# Nanobody design against a Hypocreales reductase

The target was a reductase from Hypocreales, possibly a single domain of it: MPRKSTTPSFSEKDIPDLKGYVIIVTGGNSGIGYETSFQLAKRGARVYIGGRSIKRVEDAIDQMNQAHGAKLDIRFLRLDLNDLK

The starting nanobody, numbered sequentially along its chain, was: QVQLVESGGGVVQPGRSLRLSCAASGSTSSIIIMGWYRQAPGKQRELVASISTKSGSTNYADSVKGRFTISRDNSKNTMYLQMNSLKPEDTAVYYCYAQVGYPLTPPVIKILGYWGQGTQVTVSS

Folding the sequences together gives this model.
């Protein structure tokens, strides 16, 4: 069970292993969403960044991989006008 | 669901202060992070400050460090942005943002962002 304290902007308190988790983050290509996606993936989660633009999300993933120095398990998820289920 | 309502914007002279408030309602116990973004005319929306709901850890854009302070009152589900030493370049619409976590069928978690409607801050001599 993931803890809310695992949010990346709070590194002083949180270093849980998230292997086996699948986490969908909307707006994960910029701002708070980017940092959340990055920190969760660094802890082993499979992260799906939900967005409408594959290019913007792929650019963000490339940036994260470069910053990390290795390939993270982060993927694009296209958001439809319908709900995510 | 989470609803966010900002207040405290206005017109002030350079060097003065303003305090923005953001009241959160709804499923507020699931909020992970709150923050402030701003958008000046013709520019992209930028993150100004963020705060963790559990640890209280904060993060700031370089352009506001030392001048702005984000804080949160858990008992009132309200986040604040104290903006001191305001400059004309701080003129923007300021938006409250909350990131909310929803567990789905294990081990899947969905993290969604919610936005307020914005409050105008104008710094003019």
């Amino acid at each position: 069970m993931p803890r809310k304290s695992t949010t990346p902007s709070f590194s002083e308190k949180d270093i849980p292993d998230l292997k086996g988790y699948v986490i969908i983050v909307t707006g994960g290509n910029s701002g708070i969403g980017y940092e959340t996606s990055f920190q969760l993936a660094k802890r082993g989660a499979r992260v799906y960044i939900g967005g409408r633009s594959i290019k913007r999300v792929e650019d963000a993933i490339d940036q994260m991989n470069q910053a990390h120095g290795a390939k993270l398990d982060i993927r694009f998820l296209r958001l439809d006008l319908n709900d995510l289920k | 669901q989470v609803q966010l309502v900002e207040s405290g914007g206005g017109v002030v002279q350079p060097g003065r202060s303003l305090r923005l408030s953001c009241a959160a309602s709804g499923s507020t116990s699931s909020i992970i992070i709150m923050g402030w973004y701003r958008q000046a005319p013709g520019k992209q929306r930028e993150l100004v400050a963020s705060i963790s709901t559990k640890s209280g850890s904060t993060n700031y854009a370089d352009s506001v460090k030392g001048r702005f302070t984000i804080s949160r009152d858990n008992s009132k589900n309200t986040m604040y942005l104290q903006m001191n030493s305001l400059k004309p370049e701080d003129t923007a619409v300021y938006y409250c943002y909350a990131q909310v976590g929803y567990p789905l069928t294990p081990p899947v978690i969905k993290i969604l962002g919610y936005w307020g409607q914005g409050t105008q801050v104008t710094v003019s001599s």

All structures and effects described here were predicted, and none was measured.

## Trial 1

I31→P + I51→S + S57→E altered CDR1 and CDR2, where neither isoleucine had a steady target contact and S57 only grazed target S9. The combination was predicted to destabilize the complex greatly. The pose shifted, although contacts at these positions stayed the same. Losing I51, usually buried in a nanobody, may have loosened the fold, but no substitution was isolated.

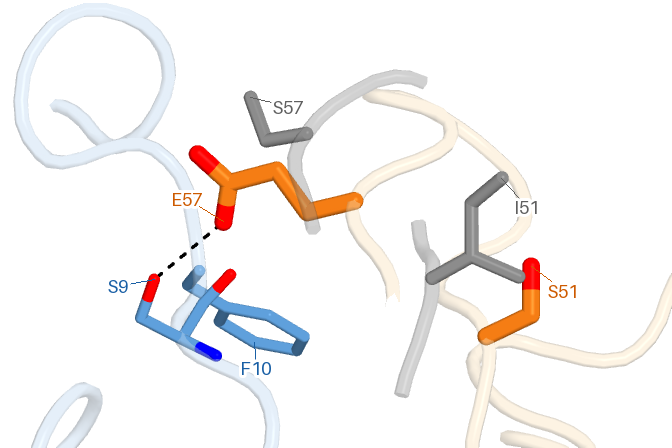
S57→E and I51→S near target S9 and F10, with old side chains gray, new ones orange and target residues blue. Here and below, any dashes link polar atoms that lie close in one sampled model; a bond that most other predictions lack is treated as absent in the text.

## Trial 2

I33→V + S55→I + G101→E changed all three CDRs of the starting design. I33 had rested against target F10 and I32, while the other two lacked steady contacts. Together they were expected to enhance affinity, and this became the current lead. In a shifted pose, V33 retained only I32, and I55 and E101 found no steady partners. The smaller valine may have let the binder settle differently, though the credit could not be divided.

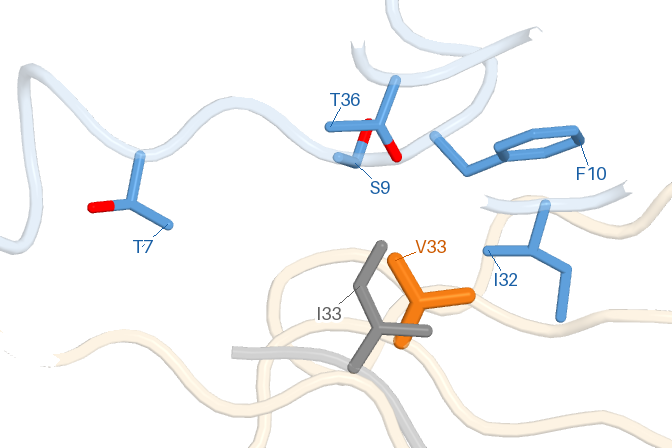
I33→V beside target F10, I32 and T36.

## Trial 3

V33→M + K54→S + Y97→Q replaced two residues touching target I32, in CDR1 and CDR3, and a CDR2 lysine without steady contacts. A large destabilization was predicted. M33 and Q97 still reached I32 and S54 brushed target S9, but binder Q99 stopped packing against target T36. Flexible side chains perhaps enclosed I32 less well than valine and an aromatic ring had.

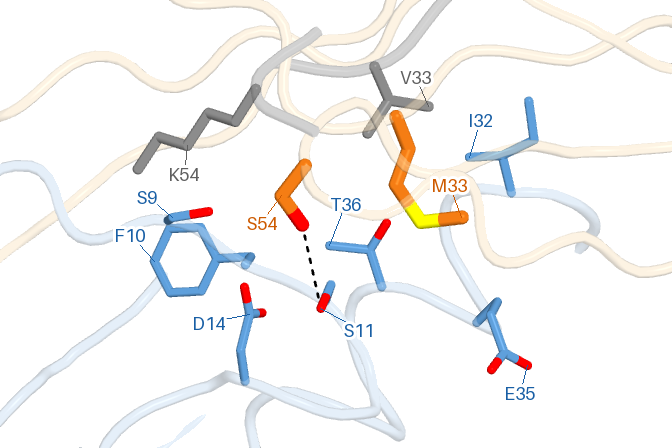
V33→M and K54→S with target S9, F10 and I32.

## Trial 4

P107→R replaced a CDR3 proline that lay against target G20 and formed a backbone hydrogen bond with target V22. Arginine was predicted to stabilize the complex and joined the current lead. It kept the backbone bond and packed on target Y21 instead of G20. Its long side chain, ending in a flat, charged group, plausibly suited that aromatic ring.

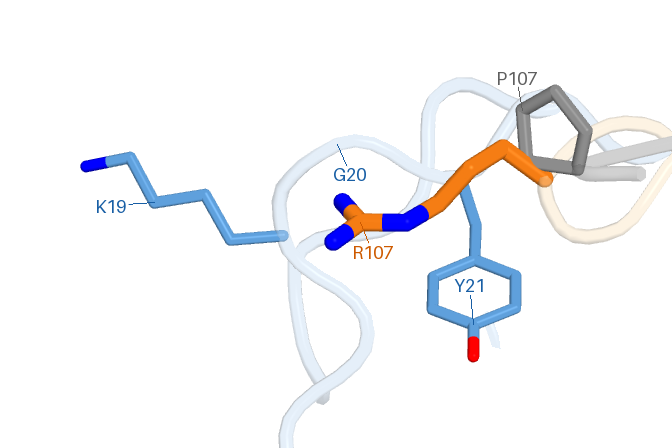
P107→R near target K19, G20 and Y21.

## Trial 5

Y97→W enlarged the CDR3 ring lying against target I32. This was expected to reduce affinity sharply. Tryptophan still touched I32, but binder framework residue L47 lost contact with target G31, suggesting that the extra bulk disturbed the fit around this hydrophobic side chain.

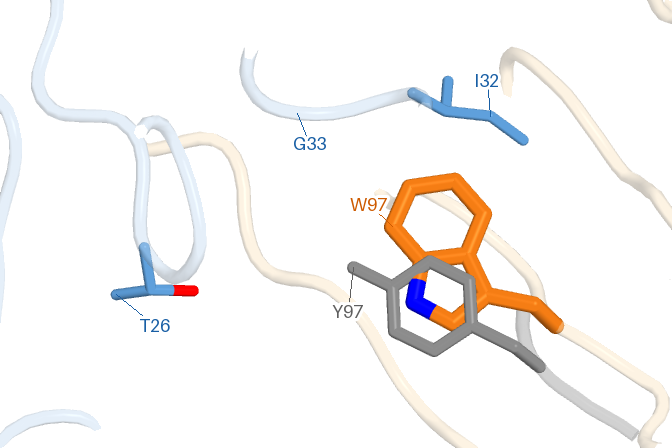
Y97→W with target T26, I32 and G33.

## Trial 6

In S50→Y + V108→I, the CDR2 serine had contacted target I32 and the CDR3 valine had only skimmed target V22. Predicted affinity was essentially unchanged, and the current lead stayed. Both replacements kept those contacts, so there was apparently room for larger side chains but little to gain from them.

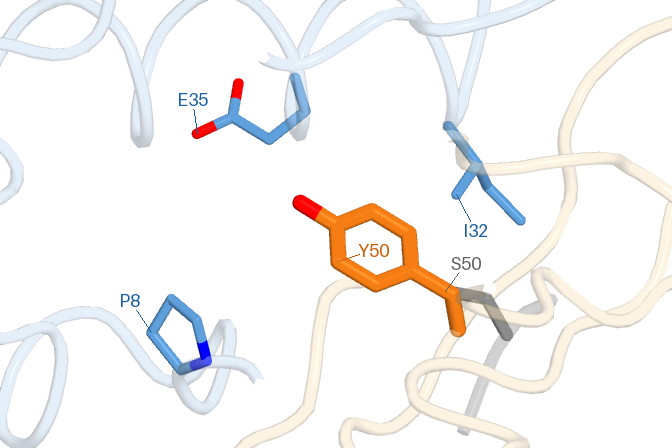
S50→Y among target P8, I32 and E35.

## Trial 7

S50→R + N59→F changed two CDR2 residues, the serine against target I32 and an asparagine lightly touching target T6, T7 and P8. The pair was predicted to destabilize the complex severely, and no reliable binding arrangement emerged. Since tyrosine had fitted at 50, a charge beside hydrophobic I32 was a likelier problem than size alone, although F59 could also have been responsible.

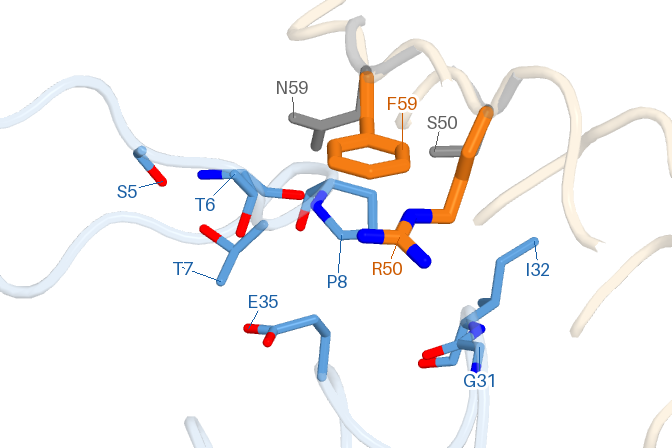
S50→R and N59→F, overlaid on the earlier design's pose, near target T6, T7, P8 and I32.

## Trial 8

G113→D added a side chain to a CDR3 glycine whose backbone hydrogen-bonded to target T26. Affinity was expected to fall steeply. Aspartate kept that bond and even added packing and another hydrogen bond with T26, so the contacts did not explain the result. The loop may have needed glycine's conformational freedom, or the carboxylate may have been costly to shield from water.

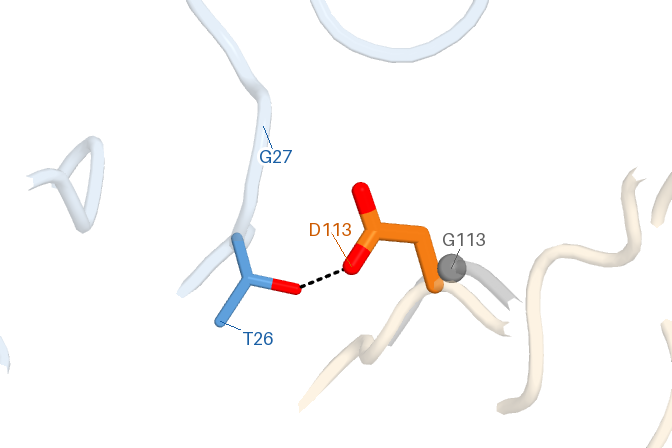
G113→D beside target T26 and G27.

## Trial 9

I55→V shortened a CDR2 side chain that, in the current lead, grazed target S9 and D14. The substitution was predicted to be about neutral and was not kept. Valine brushed only D14, suggesting that the extra methyl group mattered little at this polar edge.

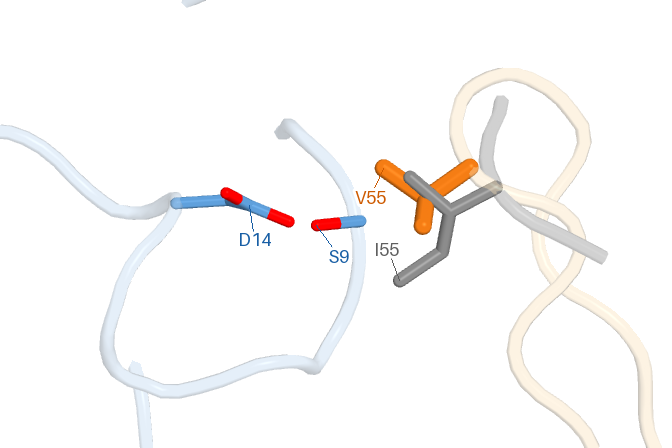
I55→V near target S9 and D14.

## Trial 10

N59→E + V108→W + I111→N combined two peripheral positions with a central one. N59 skimmed target T6 to P8, and V108 skimmed target V22. I111, in CDR3, packed against target I23 and V25 while its backbone paired with I24 and T26. A large loss of affinity was expected, and the variant could not be placed with confidence. Putting polar asparagine against that hydrophobic strand was the most plausible cause, though it was not tested alone.

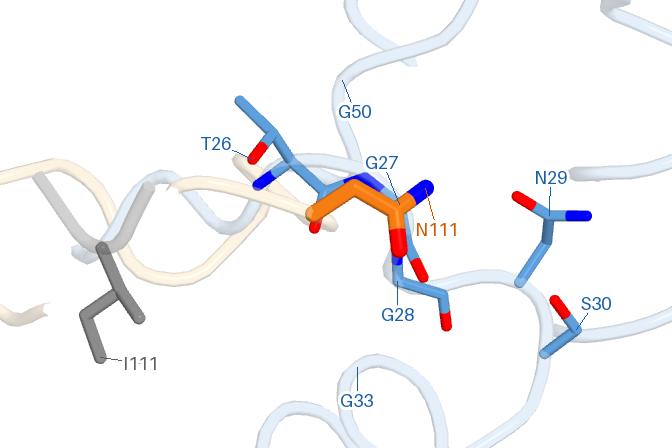
I111→N, superimposed on the earlier design's pose, near target T26, G27 and G33.

## Trial 11

Q99→N + I111→L made two conservative CDR3 changes. Q99 had packed against and hydrogen-bonded to target T36, and I111 had lain on target I23 and V25. The complex was predicted to be strongly destabilized. L111 preserved the strand contacts, but N99 lost the hydrogen bond, and binder I109 and L112 lost their packing on target I23 and L84, respectively. Asparagine was probably too short for the T36 helix, although leucine's different branching may also have unsettled its neighbors.

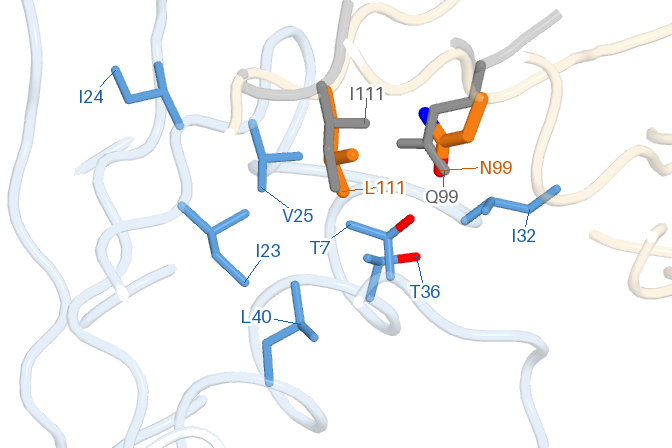
Q99→N and I111→L with target I23, V25, I32 and T36.

## Trial 12

Y97→F removed the hydroxyl from the ring touching target I32. Expected affinity hardly moved, and tyrosine was retained. Phenylalanine kept the contact, although binder R107 no longer packed on target Y21. Taken with the tryptophan result, this suggested that ring size mattered more than the hydroxyl.

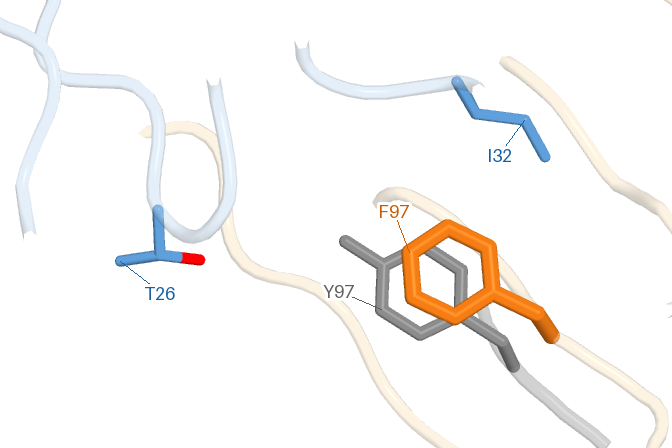
Y97→F beside target T26 and I32.

## Trial 13

K110→Y replaced a CDR3 lysine that hydrogen-bonded to the backbone of target L84. With little change in predicted stability, it was not adopted. Tyrosine packed against target I24 and L84, and binder I55 gained contact with target S11, but binder L112 lost L84. The new packing seemed roughly to balance what was given up.

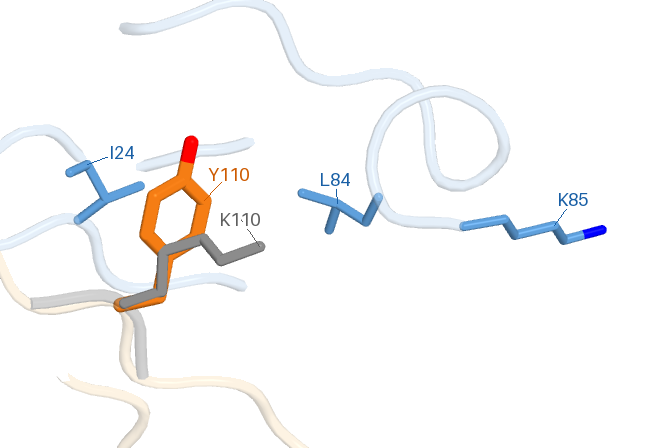
K110→Y with target I24, L84 and K85.

## Trial 14

S57→T added a methyl group to the CDR2 serine grazing target S9. No appreciable effect on affinity was expected, and the current lead stood. Threonine had no steady partner and binder L112 again lost target L84, so neither contact appeared important.

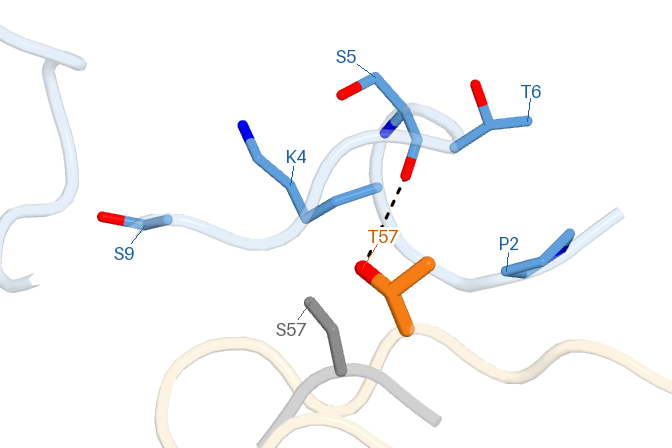
S57→T near target S5, T6 and S9.

## Trial 15

R107→L exchanged the CDR3 arginine, which lay on target Y21 and paired with the V22 backbone, for a shorter, nonpolar residue. It was predicted to destabilize the complex markedly. Leucine kept both contacts, so these alone offered no explanation. Arginine's advantage over both proline and leucine suggested that its reach or charged tip mattered.

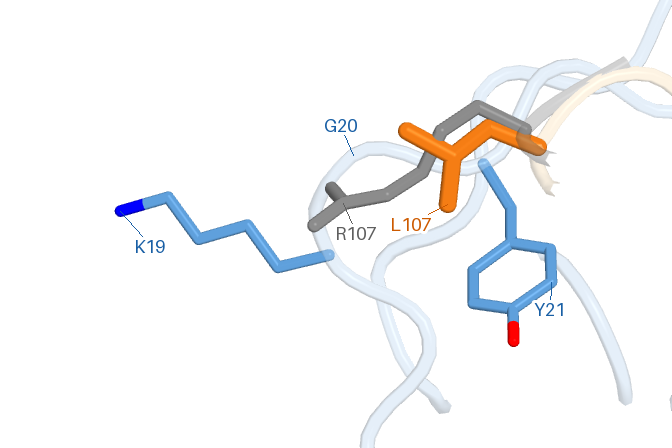
R107→L near target K19, G20 and Y21.

## Trial 16

P106→R + K110→L changed a CDR3 proline just touching target Y21 and the lysine bonded to the target L84 backbone. The pair was expected to enhance affinity and became the current lead. R106 still only grazed Y21, while L110 traded the hydrogen bond for packing on target I24, and binder L112 lost L84. Leucine may have suited this hydrophobic strand, but tyrosine had also reached I24 without benefit, and R106 could have contributed.

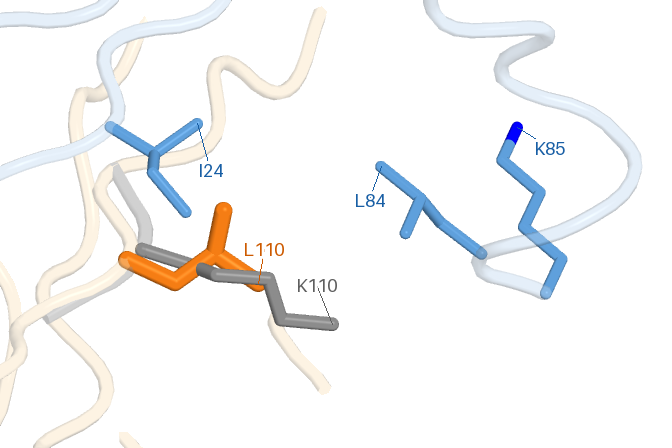
K110→L with target I24, L84 and K85.

## Trial 17

G35→L + Q99→T + V108→I altered a CDR1 glycine grazing target I32, the glutamine touching I32 and hydrogen-bonded to target T36, and the valine skimming target V22. A large reduction in affinity was expected. The pose shifted and T99 had no steady contact. L35 now packed on I32, while binder V33, L47 and S50 all lost it. Leucine probably filled the space that I32 needed and threonine probably fell short of T36, whereas I108 had been tolerated earlier.

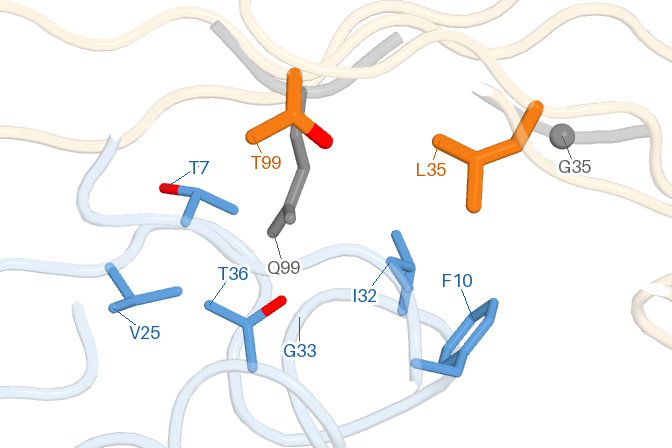
G35→L and Q99→T with target F10, I32 and T36.

## The final design and what the target wants

The best design came from trial 16 and carried I33→V + S55→I + G101→E + P106→R + P107→R + K110→L. It was expected to have much higher affinity than the starting nanobody, and its interface was modeled with confidence.

Final sequence: QVQLVESGGGVVQPGRSLRLSCAASGSTSSIIVMGWYRQAPGKQRELVASISTKIGSTNYADSVKGRFTISRDNSKNTMYLQMNSLKPEDTAVYYCYAQVEYPLTRRVILILGYWGQGTQVTVSS

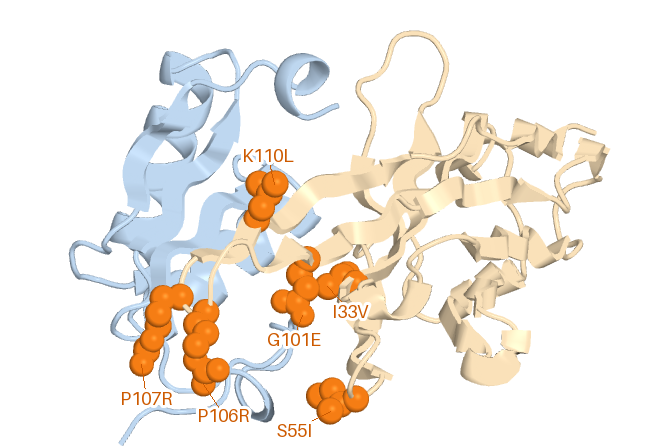
The whole final complex, with the target pale blue, the binder pale orange and side chains differing from the start as orange spheres.

The predictions favored a CDR3 that extended the target's β-sheet, with the backbones of binder R107, I109, I111 and G113 hydrogen-bonding to target V22, I24 and T26. Hydrophobic side chains at 109 to 112 covered the target strand from Y21 to T26. Arginine was preferred at 107, where it finally both packed on target Y21 and bonded to the K19 backbone, and glycine was preferred to aspartate at 113.

They also favored a snug pocket for target I32, lined by binder V33, Y37, L47, S50 and Y97, with Y37 bonding to its backbone. Position 97 suited tyrosine or phenylalanine, and glutamine at 99 had the reach to bond with target T36. Conservative changes at 55, 57 and 108 made little difference.

The clearest substitutions to avoid were tryptophan at 97, leucine at 107 and aspartate at 113. Bulk at 35, charge at 50, shorter residues at 99 and polarity at 111 were also disfavored by the predictions, though only in combination with other changes.